# Design review: a two-helix minibinder against a CpcD-like domain

A tryptophan, with its broad indole ring, marked one end of the binding site on this CpcD-like domain-containing protein from Nostocales. The starting design was a 79-residue minibinder that laid two helices across the site.

Target sequence: MTYLQALAEFFAWTFPWWGVCHLSFEPSSRTIYIHCQTPGRREAILKNATAIANLDIGVDRFIIIQPGYSDITIPHISRNTSF

Starting binder sequence: MSSSSEAEEEFERTLSSIFEEMREERKKFEKDLEELKGSGDKKKYEKVKKKHEKKMEGLIKKFSEYLREFTEFLEKLKQ

Computed backbone of the complex, before any changes:
């Protein structure tokens, strides 16, 4: 499976509420872009922002993009800081 | 370039292999639940469910570790 296919499958397995969101990856900035089509999806991602931030898949941040809404940046949180 | 392409293909094969293990574990779980259907044995149901969740957690962790390495490889390749 390709990198983008693997990302999509990982999100789908990790988050049961994960719906139809387009993912893209910018290697030079280690950024995953999550392209949402509905306010409900954006809200679900926000409610799970801590879980997304804790994903240890080699990226530095996740940026949620939805036309008509401000971008949201979820920075990666290192696993070994407190637990 | 050909060694970079071989490395990318190895990541892709490894992730596909782990994903197949995840698919097979789900099929086994569904089969186990079907065999317990209507039995009323709550202890056996909880044991099967717990075993499935533990196995799946391990496979997802393995998948994420390889995905992390693939991410880092692509970052270096695409700079």

All structures and binding effects described here were computed, not measured. Each candidate carried one or more swaps in the binder and was compared with the parent, the best design up to that point.

## The flanks and the aromatic centre

The first candidate combined R26K, F70A and K78M, at binder residues that had rested against target Trp13, Tyr3 and Pro27, respectively. It was predicted to weaken binding greatly. All the replacements kept their partners, although binder Glu12 lost its backbone hydrogen bond to target Met1. Alanine probably covered Tyr3 poorly, but the swaps were not tested separately.

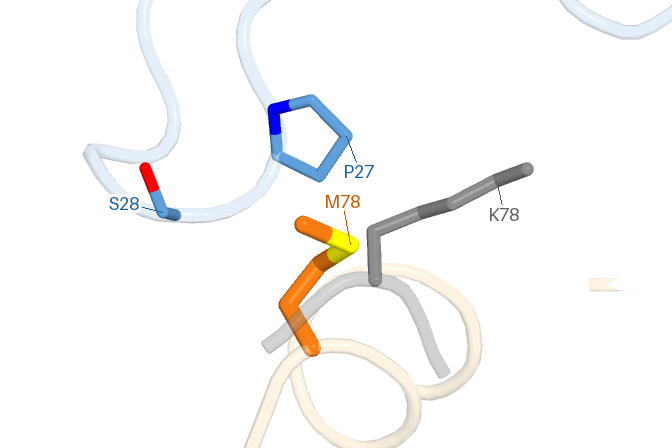
K78M beside target Pro27 and Ser28, with the old side chain gray, the new one orange and target residues blue. Dashes in these pictures mark polar contacts in a single prediction; the discussion ignores those that don't recur across predictions.

Next came R68M, F70Y and L74M. Binder Arg68 had formed a salt bridge with target Asp56 and lain along Ile57 and Gly58, while Phe70 and Leu74 touched target Tyr3, and Leu74 also Phe25. The predicted effect was strongly negative, with no reliable bound arrangement. Losing the charge pair was one possible cause.

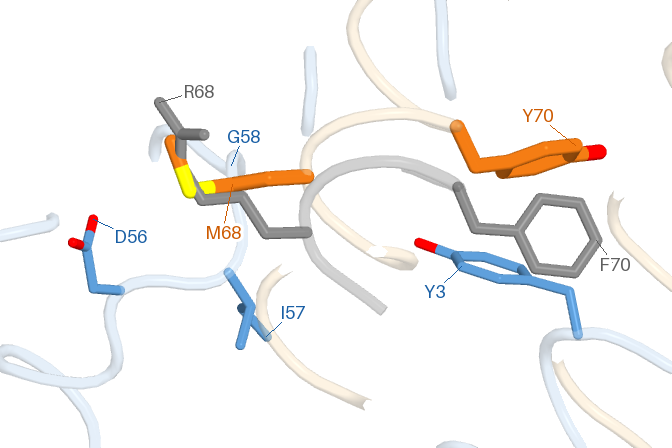
R68M and F70Y with target Tyr3, Asp56, Ile57 and Gly58.

F63W enlarged the binder ring that sat among target Met1, Ala6 and Phe10. This swap alone was expected to reduce affinity sharply. The binder could not be placed with confidence, suggesting that the space was too tight for an indole.

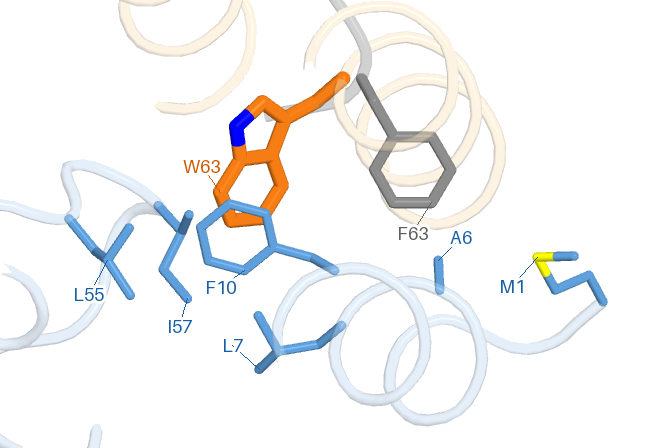
F63W among target Met1, Ala6, Leu7, Phe10, Leu55 and Ile57.

F63K put a flexible, charged chain in place of the same ring. The modelled interaction got much weaker. Lysine still touched target Ala6 and Phe10, hydrogen-bonded to the Ala6 backbone and paired with Glu9, but both it and binder Leu15 lost Met1. The new polar bonds apparently could not replace well-fitted hydrophobic packing.

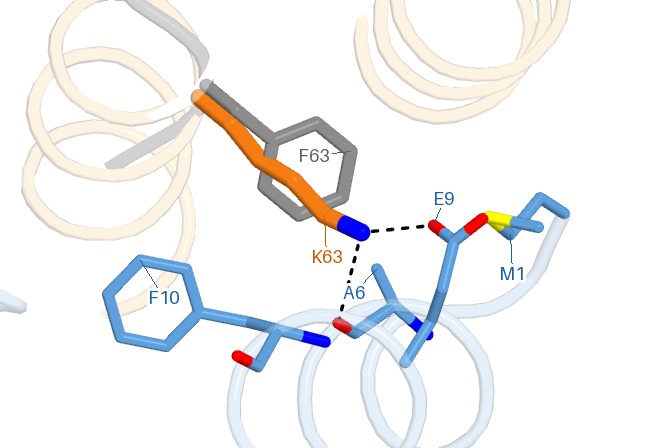
F63K with target Met1, Ala6, Glu9 and Phe10.

## The target's amino terminus and the Asp56 loop

Another candidate carried E12K, L15I and K78H. Binder Glu12 and Leu15 had contacted target Met1, Glu12 also Thr2, and Lys78 had met Pro27. Binding was predicted to weaken. His78 kept Pro27, but Lys12 lost Thr2 and the backbone bond, Ile15 only grazed the target, and binder Ser16 and Phe63 let go of Met1. A looser hold on the terminus was the likely cost.

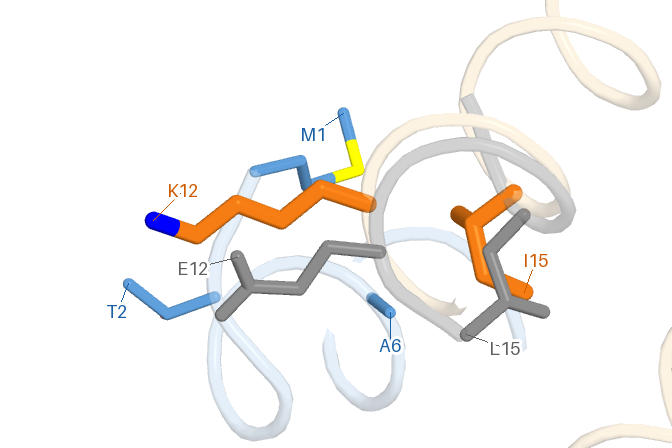
E12K and L15I near target Met1, Thr2 and Ala6.

S16L, L67I and L74Y were tried together. Binder Ser16 had hydrogen-bonded to the target Met1 backbone, Leu67 had nestled among target Tyr3, Leu7, Phe10 and Ile57, and Leu74 had covered Tyr3 and Phe25. The combination was expected to reduce affinity heavily, and no dependable complex emerged. Isoleucine branches close to the backbone and may have fitted that pocket poorly, though either other swap could have contributed.

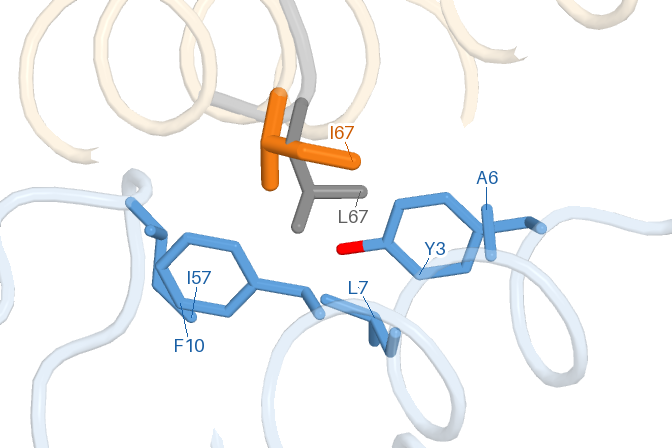
L67I among target Tyr3, Ala6, Leu7, Phe10 and Ile57.

R68M was then tested alone, removing the binder charge that paired with target Asp56. The predicted effect was severely negative, again without a trustworthy placement. Methionine offers length but no good polar partner for a carboxylate, which probably mattered. This swap could have accounted for the second candidate's result by itself.

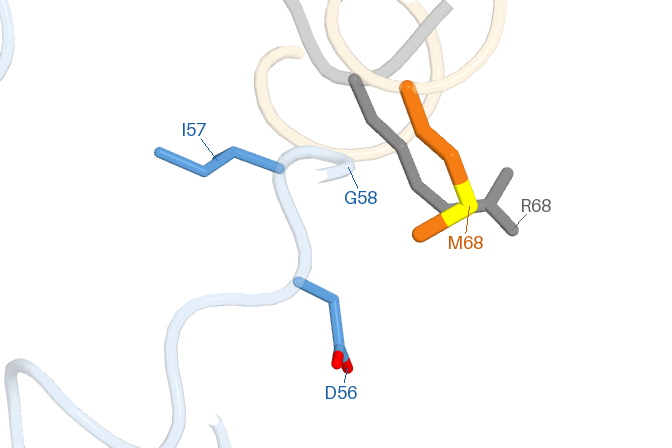
R68M beside target Asp56, Ile57 and Gly58.

E12F, R68N and E72T changed the binder's contacts with target Met1 and Thr2, its bridge to Asp56 and a glancing contact with Arg30. The modelled interaction got far weaker, and the binding geometry was uncertain. Asparagine may have been too short to reach Asp56, but its effect was not isolated.

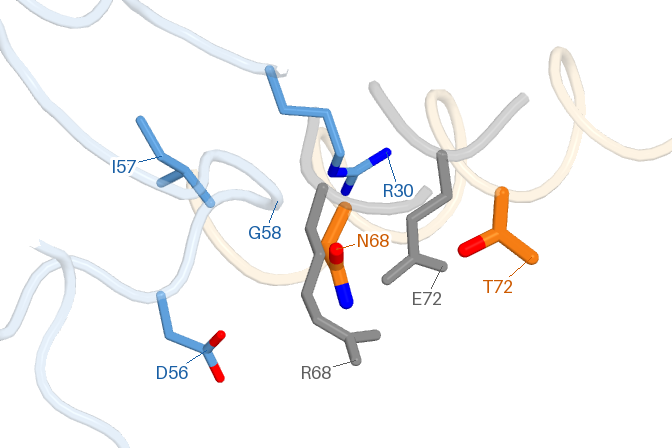
R68N and E72T with target Arg30, Asp56, Ile57 and Gly58.

## The Trp13 edge and the Phe10 surface

The next candidate brought R26Y, L67M and F70M, where the binder had touched target Trp13, the pocket between Tyr3 and Phe10, and Tyr3 itself. It was predicted to weaken binding substantially. Tyr26 and Met70 kept their partners, but Met67 lost target Phe10, which binder Phe19 picked up, and several contacts with Met1 disappeared. Repacking at the centre may have shifted the first helix.

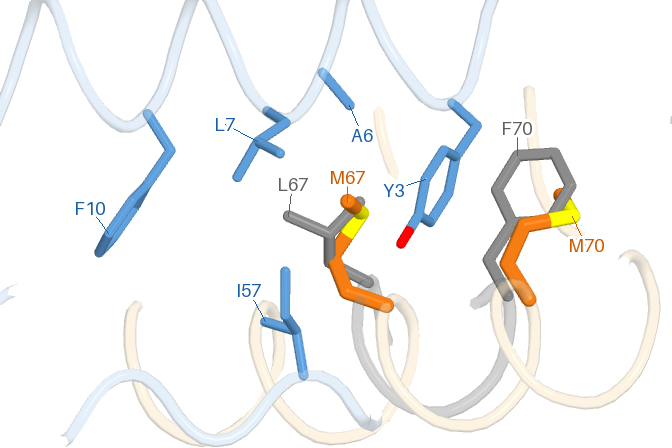
L67M and F70M with target Tyr3, Ala6, Leu7, Phe10 and Ile57.

F19Y, L33I and F70L followed. Binder Phe19 had spanned target Met1, Glu9 and Trp13, Leu33 had no lasting target contact, and Phe70 had leaned on Tyr3. Predicted affinity was essentially unchanged, so the parent stayed. Tyr19 gave up Trp13 and hydrogen-bonded to Glu9, perhaps an even trade, while Leu70 still met Tyr3. Binder Glu12 lost its backbone bond here too, suggesting that this bond was dispensable.

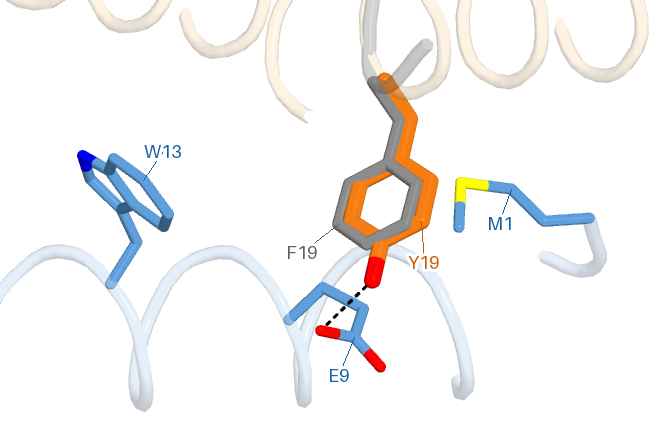
F19Y with target Met1, Glu9 and Trp13.

E12K, R26W and K78R altered binder residues that had met target Met1 and Thr2, Trp13, and Pro27, respectively. A large reduction in affinity was expected. With no credible complex to inspect, contacts offered no explanation, although both candidates containing E12K had fared poorly.

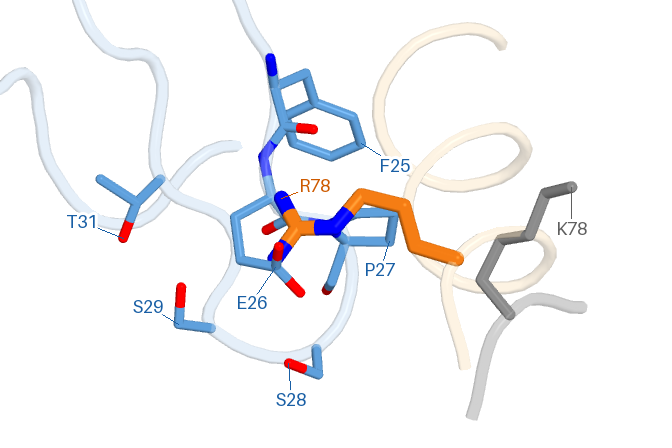
K78R, overlaid on the parent's pose, near target Phe25, Glu26, Pro27, Ser28, Ser29 and Thr31.

S64R, L67V and E75D came as a set. Binder Ser64 had touched target Phe10, Leu67 had filled the central pocket, and Glu75 had bridged to target Arg30. The predicted effect was strongly negative, and the binder found no well-defined position. Valine may have underfilled the pocket, or arginine crowded Phe10.

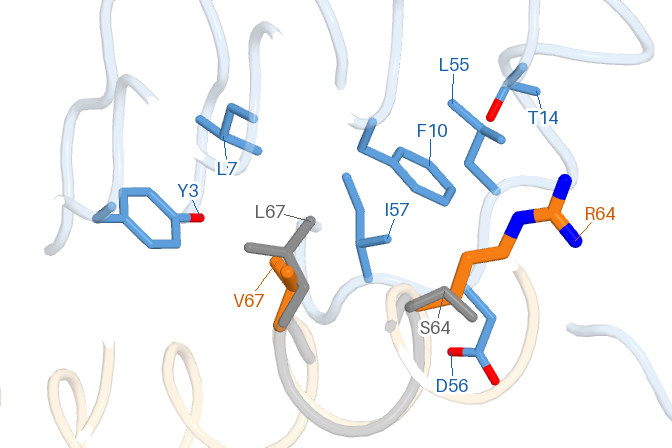
L67V and S64R, overlaid on the parent's pose, with target Tyr3, Leu7, Phe10, Thr14, Leu55, Asp56 and Ile57.

## Around Arg30 and Gly58

E75A trimmed the binder glutamate that had touched target Pro27 and formed the salt bridge with Arg30. It was predicted to strengthen binding, and this candidate became the parent. Ala75 kept only a packing contact with Arg30, so the contacts did not explain the gain. Possibly the bridge had been worth little, and alanine's preference for helices helped.

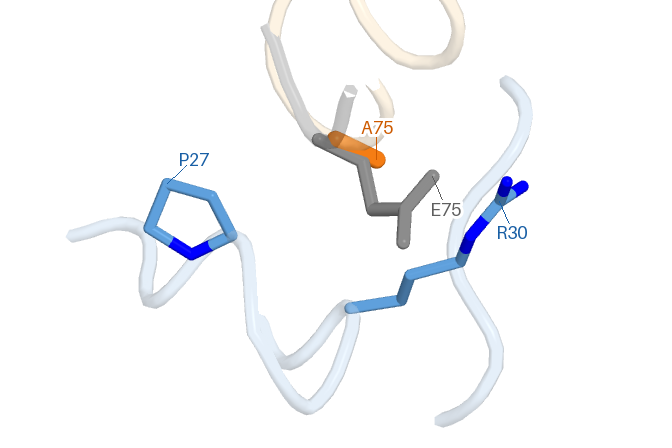
E75A beside target Pro27 and Arg30.

T71Y replaced a binder threonine that had hydrogen-bonded to target Tyr3 and the Ile57 backbone while fitting against Phe25 and Gly58. The modelled interaction got much weaker, with no convincing docked structure. Tyrosine was probably too large for this recess and unable to put its hydroxyl in the same place.

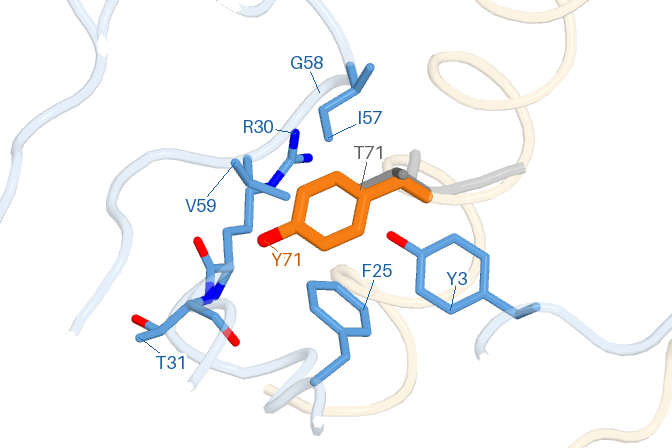
T71Y, overlaid on the parent's pose, among target Tyr3, Phe25, Arg30, Thr31, Ile57, Gly58 and Val59.

E72D shortened a binder side chain that had only brushed target Arg30. The predicted effect was neutral, and the swap was not kept. Asp72 did form a salt bridge with Arg30, another hint that pairing with this arginine offered little.

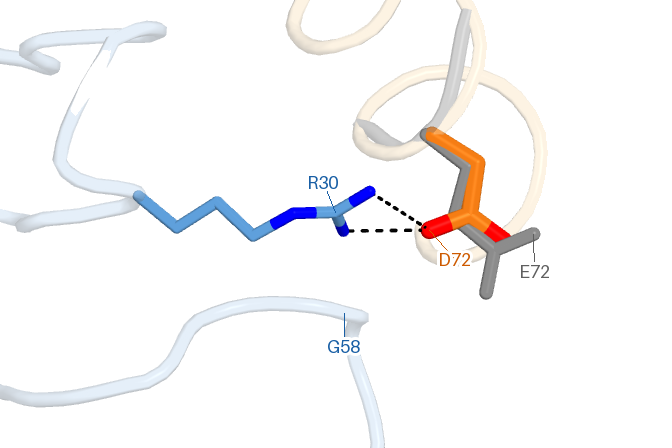
E72D near target Arg30 and Gly58.

S16Y, S64A and R68K changed the binder residues that had engaged the target Met1 backbone, Phe10 and Asp56, respectively. Affinity was expected to stay about the same, and the parent was retained. Tyr16 lost the hydrogen bond and scarcely reached Met1, but Ala64 still met Phe10 and Lys68 preserved the bridge. Those conservative replacements probably kept the essentials intact.

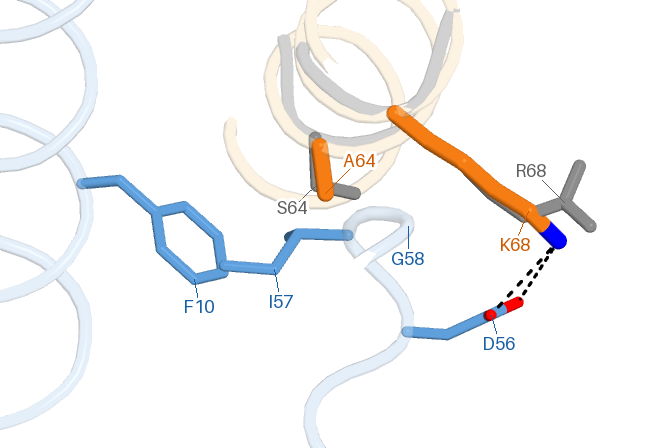
R68K and S64A with target Phe10, Asp56, Ile57 and Gly58.

R68H put an imidazole in place of the binder arginine bridging to target Asp56. The modelled interaction was about as strong as before, so the swap was not adopted. His68 hydrogen-bonded to Asp56 and the Gly58 backbone and lay against Ile57. A polar group that reached the loop apparently sufficed, even without a salt bridge.

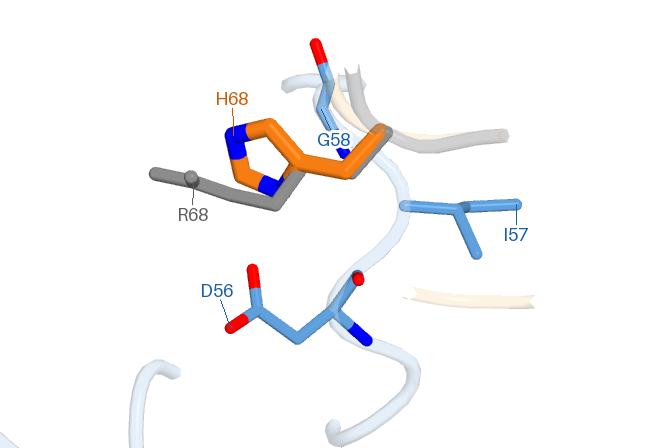
R68H beside target Asp56, Ile57 and Gly58.

E10Y, R68K and K78A were made together. Binder Glu10 had no persistent target contact, Arg68 had paired with target Asp56, and Lys78 had touched Pro27. The candidate was expected to enhance affinity and became the parent. Tyr10 stayed off the interface, Lys68 kept the bridge, and Ala78 met both Pro27 and Ser28. The smaller side chain may have let the helix end sit closer, but no swap could be credited alone.

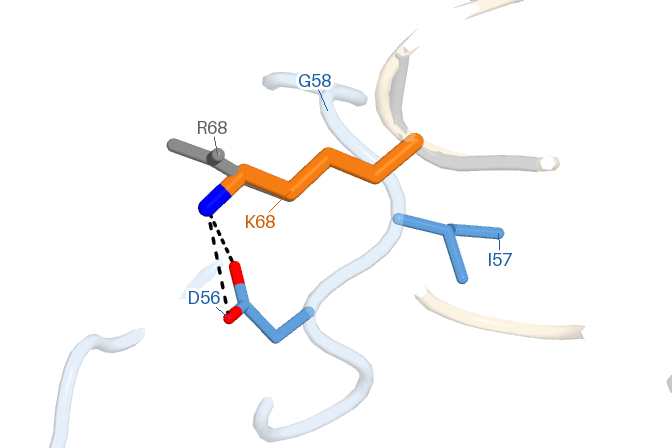
R68K beside target Asp56, Ile57 and Gly58.

## What the target wants from a binder

The best design carried E10Y, R68K, E75A and K78A. It was predicted to bind far more strongly than the start, with a confidently modelled interface.

Final binder sequence: MSSSSEAEEYFERTLSSIFEEMREERKKFEKDLEELKGSGDKKKYEKVKKKHEKKMEGLIKKFSEYLKEFTEFLAKLAQ

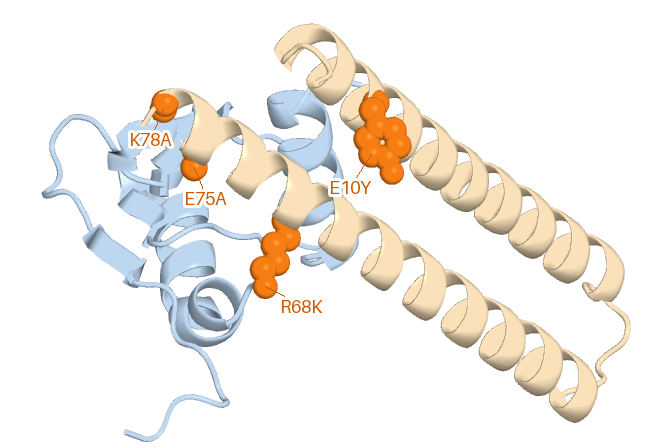
The whole final complex, with the target pale blue, the binder pale orange and side chains that differ from the start as orange spheres.

The predictions favored a closely fitted hydrophobic centre, with binder Phe63 against target Met1, Ala6 and Phe10, and Leu67 in the pocket lined by Tyr3, Leu7, Phe10 and Ile57. Binder Phe70 and Leu74 covered target Tyr3, beside the small, hydrogen-bonding Thr71. Tryptophan or lysine at 63 and tyrosine at 71 were clearly disfavored. Every replacement of Leu67 also fared badly, though always alongside other swaps.

At binder position 68, the models favored a polar side chain able to reach target Asp56: arginine, lysine or histidine, but not methionine. Binder Glu12, Leu15, Ser16 and Phe19 held target Met1, while Met22, Met56 and Ile60 met Trp13. Near target Pro27 and Arg30, the predictions favored alanine at binder position 75 and, less certainly, at 78, and gave no reason to pursue salt bridges to Arg30.